# Fitting a nanobody to an exposed β-sheet surface

How do you grip a surface that is greasy in some places and charged in others? Our target, a Tat pathway signal sequence domain protein from Phyllobacteriaceae, presents β-strands that mix hydrophobic side chains with acidic and basic ones. A binder has to cover the nonpolar surface while finding partners for any polar groups it takes out of water.

Every structure and binding effect here is computed, and none is measured.

Target: MRSAAAWGRILTAALLASAVPLHGAAAQEAGETSPAAILSVELNGLQPTETGCRFTFVVSNGLGGELASAAFELVLFDKAGMVSRMTIVDFKDLPQGKTKVRQFDFSGVDCANLGRVLVNDATDCTGTGIDARACIRDLKTETRADVAFGT

Starting nanobody: DVQLVESGGGLVQPGGSLRLSCAASGFTFSLYLMGWFRQAPGKEREFIGAITSRTGLAFYAVSVKGRFTISRDNSKNTLYLQMNSLRPEDTAVYYCAATNRVDFDPRKDYDYWGQGTLVTVSS

A model of the two together, with the target as the first chain:
């Protein structure tokens, strides 16, 4: 009477420590990248002046490097869809992660008659670790003005 | 010396087509915005359209949009105007023009002009 019951020793799993802590950390380090590269340009406003129209841009460099120069050819269309001005906006240097506000006055431009602002090309895109194509390739445009703005 | 020489003008019937050329010399063609203009007898010179140097973006006056096509061949230093669905109102002397300005109105602000080629659209 009374059968055996107690086998009370489960040995702890021999964990080979080689796989566990470093794969999670190494994979996270190897899998972690910078956020998607974005050069953000917002047409923040249009303001009539005595001689024309003032453009306000808000620009933020998220490209992962220092821009020593960023400049764009703009094409301005009137509300009838006709090209009425071509010009260059030069944002100059844009430190990594910096937001700048830049204003440009265009004499002879009627703010109320603007239908569209096209970013036609980047005329300068230079900096440490910056691909010359990045200012167009990674460009994000927004507008808070009542005018279409983009590529 | 800068020269712009238009060619390809002539007599054509309404509904017909014609292709104009503008041969350019004396400047770096690929760096210039090129434009087409026309002037009918007794009228002011009218902007037709232009094509950019950097991206080849072409744009047109409302009166010709959909009928006229501007192109350029930078290897031949030549600007073209393809005119389709021609009307009697298209009768004019046609001029090409060039500029490398960076802040300008592309409907009027040109530095170099050709002598023109006559296009007559008549029955």
């Amino acid at each position: 009477m009374r059968s055996a019951a107690a086998w009370g020793r489960i040995l702890t799993a021999a964990l080979l420590a080689s796989a566990v802590p470093l794969h999670g950390a190494a994979a996270q380090e190897a899998g972690e990248t910078s956020p998607a590269a974005i050069l953000s340009v917002e047409l923040n406003g249009l303001q009539p002046t005595e001689t024309g129209c003032r453009f306000t841009f808000v620009v933020s460099n998220g490209l992962g490097g220092e821009l020593a120069s960023a400049a764009f050819e703009l094409v301005l269309f009137d509300k009838a869809g006709m090209v009425s001005r071509m010009t260059i906006v030069d944002f100059k240097d844009l430190p990594q992660g910096k937001t700048k506000v830049r204003q440009f006055d265009f004499s002879g431009v009627d703010c109320a008659n603007l239908g569209r602002v096209l970013v036609n090309d980047a005329t300068d895109c230079t900096g440490t670790g910056i691909d010359a194509r990045a200012c167009i390739r990674d460009l994000k445009t927004e507008t808070r003005a009542d005018v279409a703005f983009g590529t | 010396d800068v020269q712009l020489v238009e060619s390809g003008g002539g007599l054509v019937q309404p509904g017909g087509s014609l292709r104009l050329s503008c041969a350019a010399s004396g400047f770096t063609f690929s760096l210039y915005l090129m434009g087409w203009f026309r002037q009918a007898p007794g009228k002011e010179r009218e902007f037709i359209g232009a094509i950019t140097s950097r991206t080849g973006l072409a744009f047109y006056a409302v009166s010709v949009k959909g009928r006229f096509t501007i192109s350029r061949d930078n290897s031949k230093n030549t600007l073209y105007l393809q005119m389709n669905s021609l009307r009697p109102e298209d009768t004019a002397v046609y001029y090409c023009a060039a500029t490398n300005r960076v802040d300008f109105d592309p409907r009027k602000d040109y530095d170099y002009w050709g002598q023109g080629t006559l296009v007559t659209v008549s029955s």

Numbering runs sequentially along each chain rather than by an antibody scheme. At the start, the binder's Leu33, Thr52, Phe104 and Pro106 gather around target Met86. CDR2 reaches target Asn120 and Asp121, while CDR3 follows the strand that carries Arg85. Each round applies swaps to the current lead, the best design so far.

## Round 1: L57R/V102P

With L57R in CDR2 and V102P in CDR3, predicted affinity increases. Leu57 only grazes the target, whereas Arg57 rests against target Leu118 and hydrogen-bonds to Asn120. Arginine's greasy stem and polar tip plausibly suit this mixed patch. Pro102 trades valine's packing against target Ile88 for a backbone hydrogen bond with it, and binder Phe59 gains contact with target Val75 and Phe77. We cannot divide the credit, and both swaps carry forward.

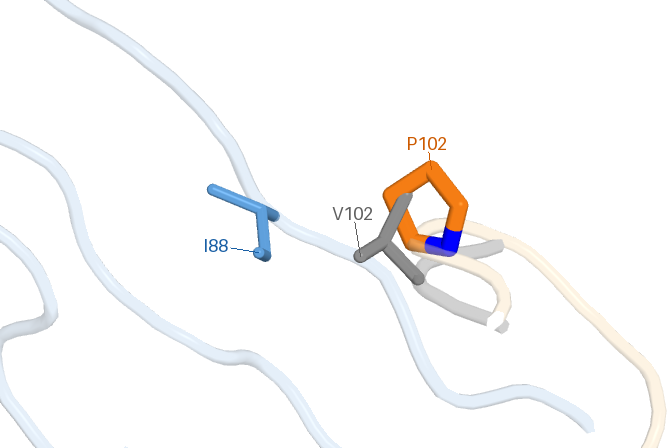
V102P beside target Ile88, with the old side chain gray, the new one orange and the target blue. Dashes in these pictures mark polar contacts in a single prediction; a bond that most other predictions lack is treated as absent in the text.

## Round 2: R54G/R57M

The CDR2 pair R54G/R57M is predicted to bind far more weakly. In the current lead, Arg54 touches target Thr123 and Arg57 bonds to target Asn120. Glycine has no side chain, and methionine lacks arginine's hydrogen-bond donors. Either loss might matter, but the variant has no reliable modelled placement to check.

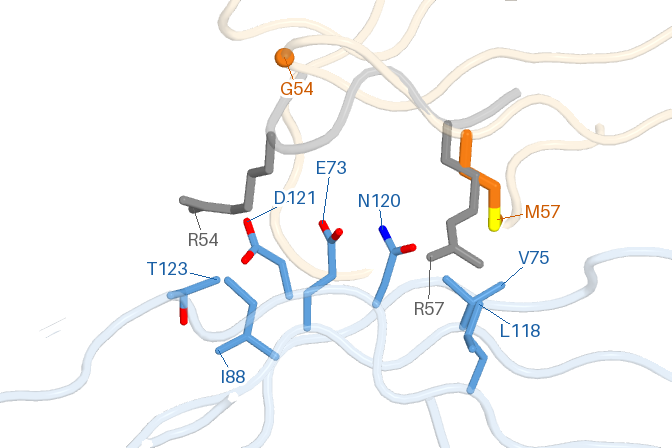
R54G/R57M with target residues including Leu118, Asn120 and Thr123.

## Round 3: R54L/D103N

Predicted affinity is much lower with R54L/D103N. Asp103, in CDR3, forms a salt bridge with target Arg85 and a hydrogen bond to Thr87. Asparagine keeps roughly the shape but drops the charge, while leucine removes a charge from CDR2. How this variant sits is uncertain, so the salt bridge is only a suspect.

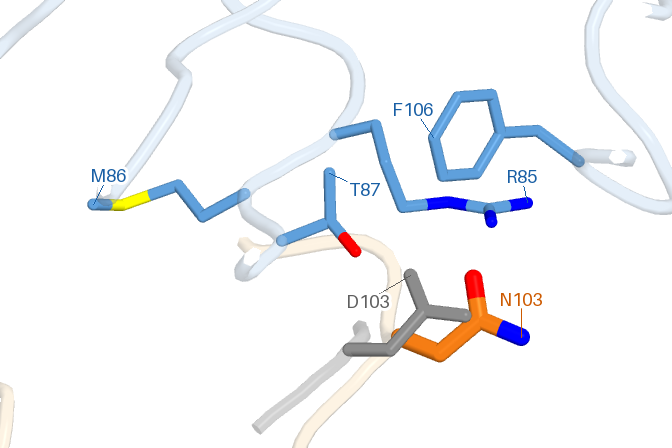
D103N laid onto the earlier design's pose, near target Arg85 and Thr87.

## Round 4: T55Y/F104Y/R107W

T55Y/F104Y/R107W is predicted to destabilize the complex severely. Beforehand, binder Thr55 hydrogen-bonds to target Asn120, Phe104 lies against target Met86, and Arg107 bonds to the backbone of target Val83. Each replacement is bulkier, so crowding is possible, though no dependable structure emerges to show it.

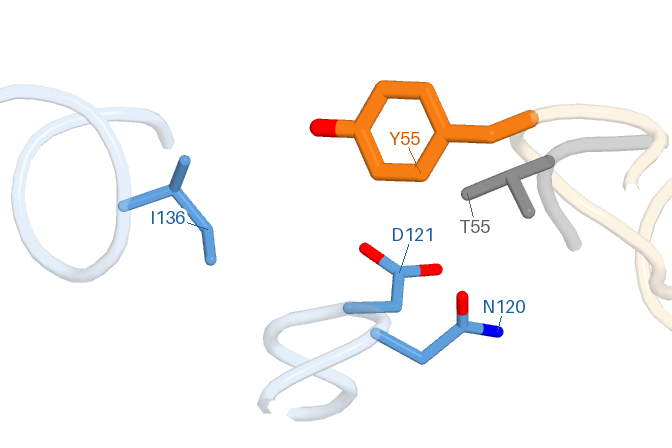
T55Y with target Asn120, Asp121 and Ile136.

## Round 5: R54K/F59T/R107Y

The R54K/F59T/R107Y variant is expected to be a far weaker binder. Phe59 in CDR2 covers a hydrophobic patch of target Val75, Phe77, Val83 and Leu118, which threonine is probably too small to span. Both replaced arginines also touch the target, and with the new arrangement unresolved, we cannot single out a cause.

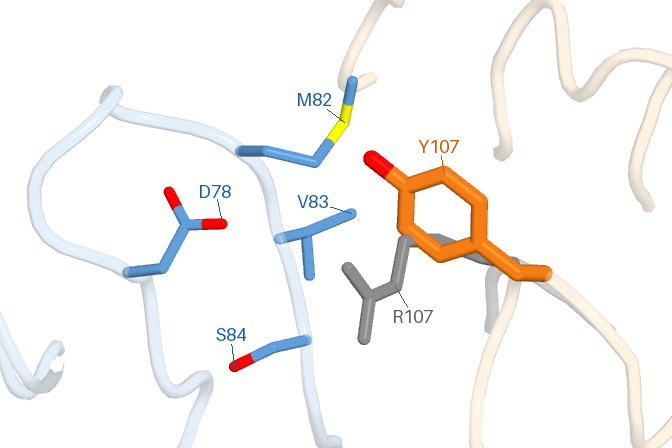
R107Y superimposed on the earlier design's pose, near target Asp78, Met82, Val83 and Ser84.

## Round 6: D105N

D105N, a lone CDR3 swap, is predicted to stabilize the complex. Both aspartate and asparagine merely brush target Ser84 and Arg85, so local contacts do not explain the gain. Elsewhere, binder Ala61 and Val62 meet target Met82 as Phe47 leaves it, and Arg107 loses its packing against target Ser84. The effect may be indirect. Asn105 joins the current lead.

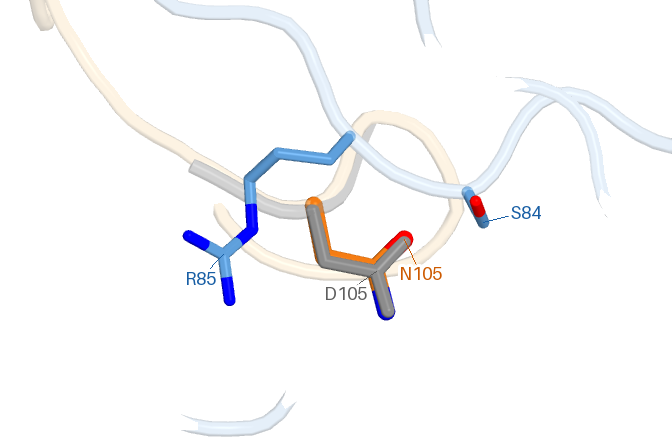
D105N beside target Ser84 and Arg85.

## Round 7: R57P/D103G/F104W

Predicted affinity decreases sharply with R57P/D103G/F104W. The swaps remove the side chains that bond to target Asn120 from position 57 and to target Arg85 from position 103, and enlarge the ring against target Met86. Proline and glycine could also alter the loops' shapes, but there is no trustworthy complex to inspect.

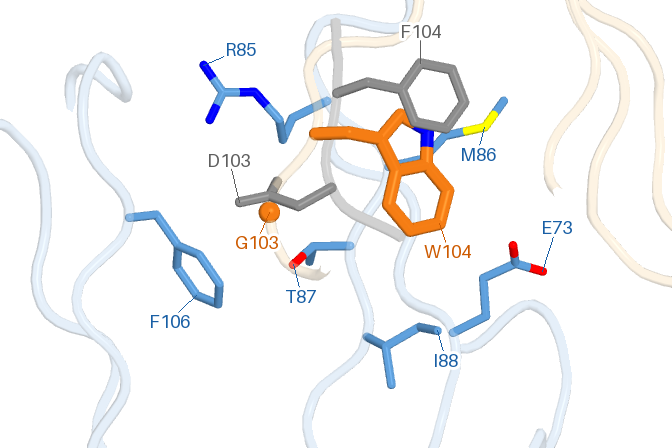
D103G/F104W with target residues including Arg85, Met86 and Thr87.

## Round 8: S53R

With S53R in CDR2, the nanobody is predicted to bind more weakly. Ser53 has no lasting contact, and Arg53 gains a salt bridge with target Glu73. But look at its neighbors: Arg54 loses packing against target Asp121 and Thr123, and Thr55 against target Asn120. In this setting, the bridge may not repay the disturbance. The current lead stays.

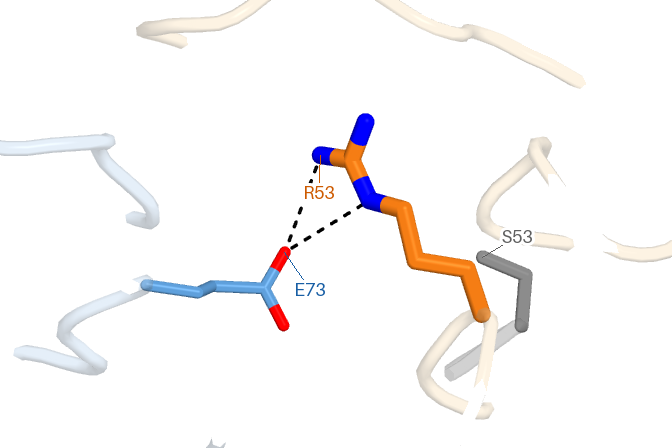
S53R and target Glu73.

## Round 9: D103E/F104W

D103E/F104W gives a much lower predicted affinity. Each swap keeps its chemical class, an acid facing target Arg85 and an aromatic facing target Met86, yet the variant cannot be placed with confidence. Both side chains grow, which suggests that this stretch of CDR3 has little spare room.

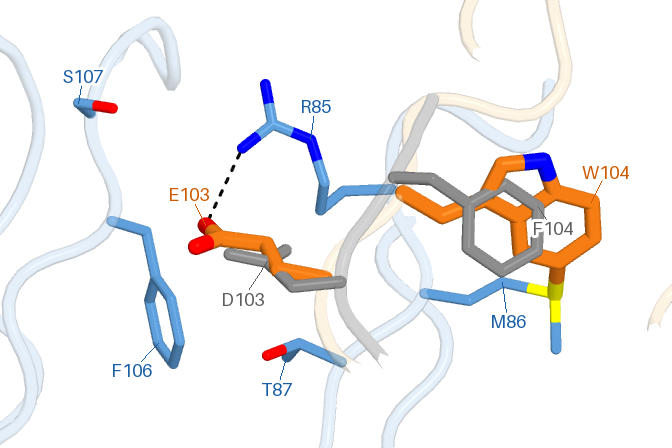
D103E/F104W near target Arg85, Met86, Thr87 and Phe106.

## Round 10: D103N

On its own, D103N is predicted to destabilize the complex. Asn103 still hydrogen-bonds to target Arg85 and touches Thr87, but the salt bridge and the hydrogen bond to Thr87 are gone. Because the swap is isolated, we can reasonably infer that the charged carboxylate serves better here than a neutral amide.

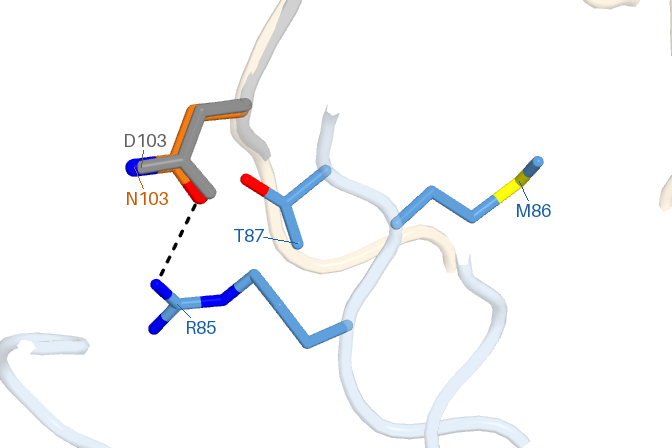
D103N with target Arg85, Met86 and Thr87.

## Round 11: R54N/P106Y

R54N/P106Y is expected to be a much weaker binder. In the current lead, Pro106 nestles along target Val83 through Met86, and Arg54 leans on target Asp121 and Thr123. Tyrosine may not fit where the compact proline ring does. That remains a guess, since position 54 changes too and the binding geometry is unclear.

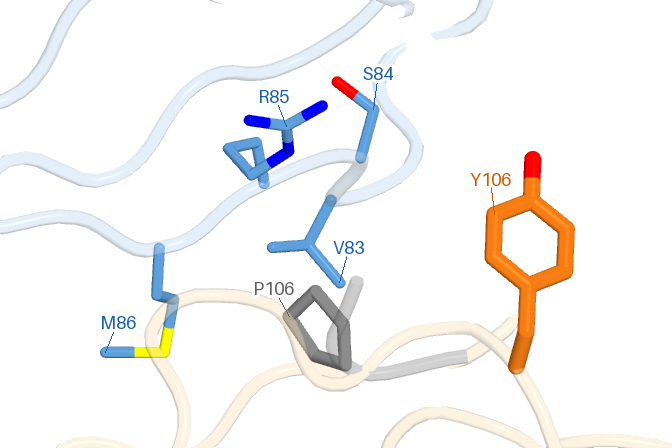
P106Y overlaid on the earlier design's pose, along target Val83 through Met86.

## Round 12: F104Y

With F104Y alone, predicted affinity decreases steeply. Tyr104 keeps both the packing and the backbone hydrogen bond with target Met86. However, binder Thr52 loses contact with that methionine, and binder Val62 with target Met82. Perhaps the added hydroxyl is hard to accommodate and shifts the binder, although these modest changes do not fully explain so large a penalty.

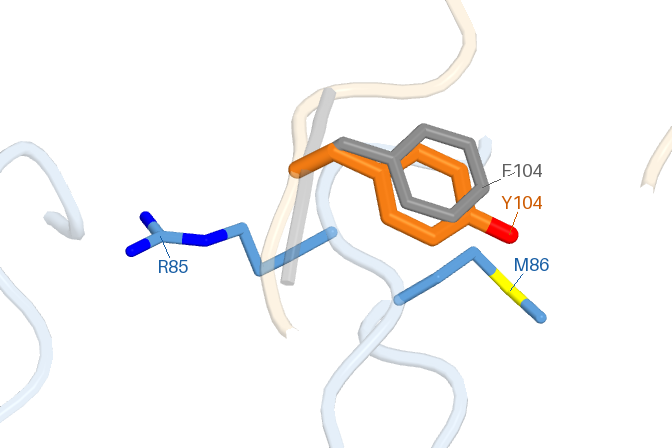
F104Y beside target Arg85 and Met86.

## Round 13: R57L/T99V/P102V

R57L/T99V/P102V is predicted to bind much more weakly. Back at leucine, position 57 loses its hydrogen bond to target Asn120 and only skims the surface. Position 99 in CDR3 makes no steady contact either way. Notice that Val102 keeps the backbone bond to target Ile88, so that bond does not require proline. Binder Phe47, Thr52 and Arg54 also lose contacts, suggesting a broader loosening that we cannot assign to one swap.

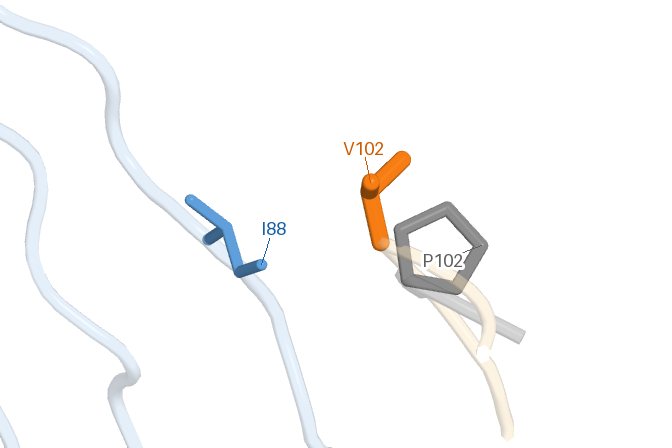
P102V and target Ile88.

## Round 14: L33V/S53R/G56A

L33V/S53R/G56A is predicted to bind more tightly. Val33 in CDR1 maintains contact with target Met86, Arg53 bridges to target Glu73, and Ala56, like the glycine before it, has no steady partner. Binder Arg54 and Thr55 lose the same packing as in round 8, but now Phe47 gains target Met82, Phe59 gains target Met86, and Pro102 settles against target Ile88.

Since S53R alone lowers predicted affinity, Val33, Ala56 or both apparently tip the balance, perhaps by letting the surfaces fit more closely. All three swaps enter the current lead.

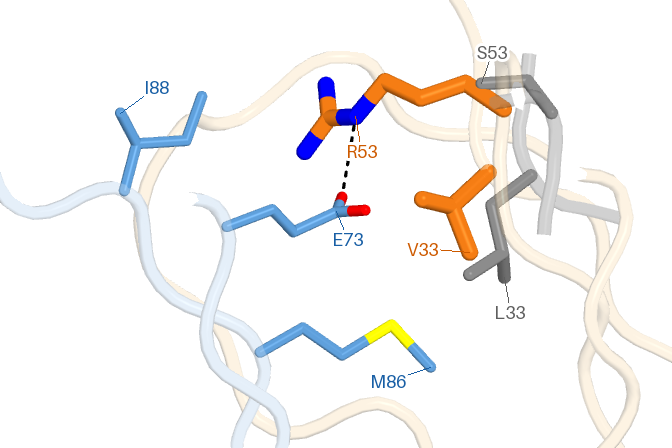
L33V/S53R with target Glu73, Met86 and Ile88.

## Round 15: R53Y/D103E

Predicted affinity is far lower for R53Y/D103E. Tyr53 gives up the salt bridge to target Glu73 and finds no replacement. Glu103 keeps the bridge to target Arg85 and reaches target Phe106, but loses the hydrogen bond to Thr87. Binder Pro102 also loses its packing against target Ile88, though Arg54 regains contacts. The longer acid may fit poorly, the missing bridge may be costly, or both.

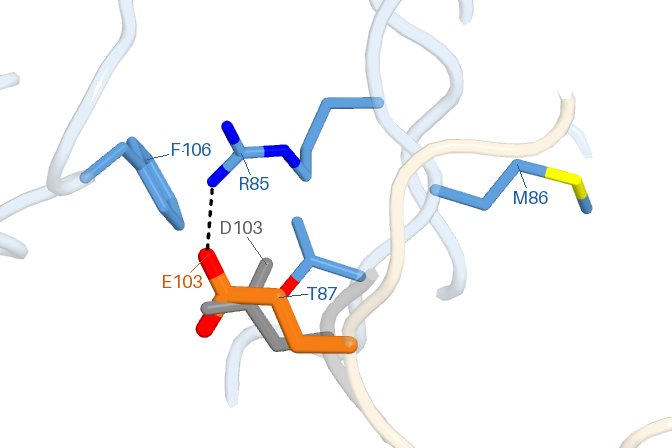
D103E among target Arg85, Met86, Thr87 and Phe106.

## Round 16: A56G/R57F/N105D

A56G/R57F/N105D is predicted to destabilize the complex greatly. Phe57 gives up target Leu118 and Asn120 for Phe77, while binder Phe59 loses target Phe77 and Val75, as though the rings compete for one patch. Positions 56 and 105 show no change in direct contacts, but N105D undoes the favorable swap of round 6 and may share the blame.

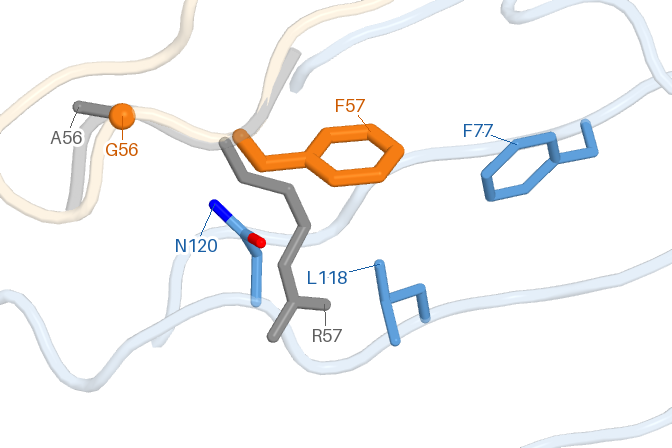
A56G/R57F near target Phe77, Leu118 and Asn120.

## L33V/S53R/G56A/L57R/V102P/D105N together

The best design overall comes from round 14. It is expected to be a far stronger binder than the start, and its interface is modelled with confidence.

Final nanobody: DVQLVESGGGLVQPGGSLRLSCAASGFTFSLYVMGWFRQAPGKEREFIGAITRRTARAFYAVSVKGRFTISRDNSKNTLYLQMNSLRPEDTAVYYCAATNRPDFNPRKDYDYWGQGTLVTVSS

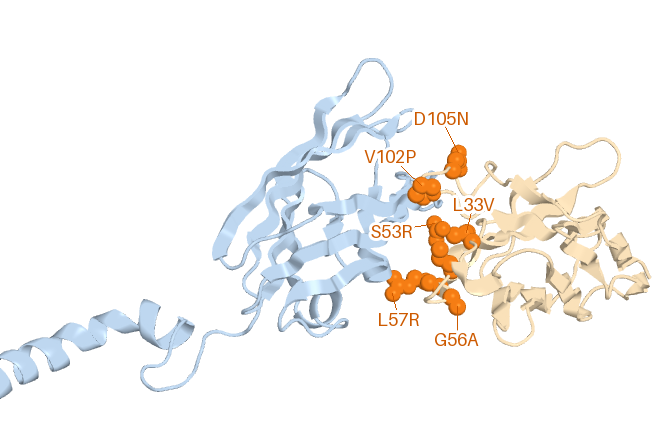
The final complex, with the target pale blue, the binder pale orange and side chains that differ from the start as orange spheres.

So what does this target want? The predictions favor a CDR3 that pairs backbone to backbone with its strand, Pro102 with target Ile88 and Phe104 with target Met86. They favor a short acid at binder position 103 for target Arg85 and Thr87, phenylalanine over tyrosine at 104, and asparagine over aspartate at 105. Binder Pro106 lies along the same strand and Arg107 bridges to target Asp78, though neither is tested alone.

Around that, the favored design covers hydrophobic surface, with binder Val33 and Thr52 on target Met86, framework Phe47 on target Met82 and Val83, and Phe59 across the patch around target Phe77. CDR2 supplies the polar partners: Thr55 and Arg57 for target Asn120, Arg54 for target Asp121, and Arg53 for target Glu73, the last favored only in the company of Val33 and Ala56.

The predictions argue against neutralizing Asp103 or adding a hydroxyl to Phe104. Less directly, through combined swaps, they also disfavor enlarging the strand-facing residues of CDR3 and stripping the arginines from CDR2.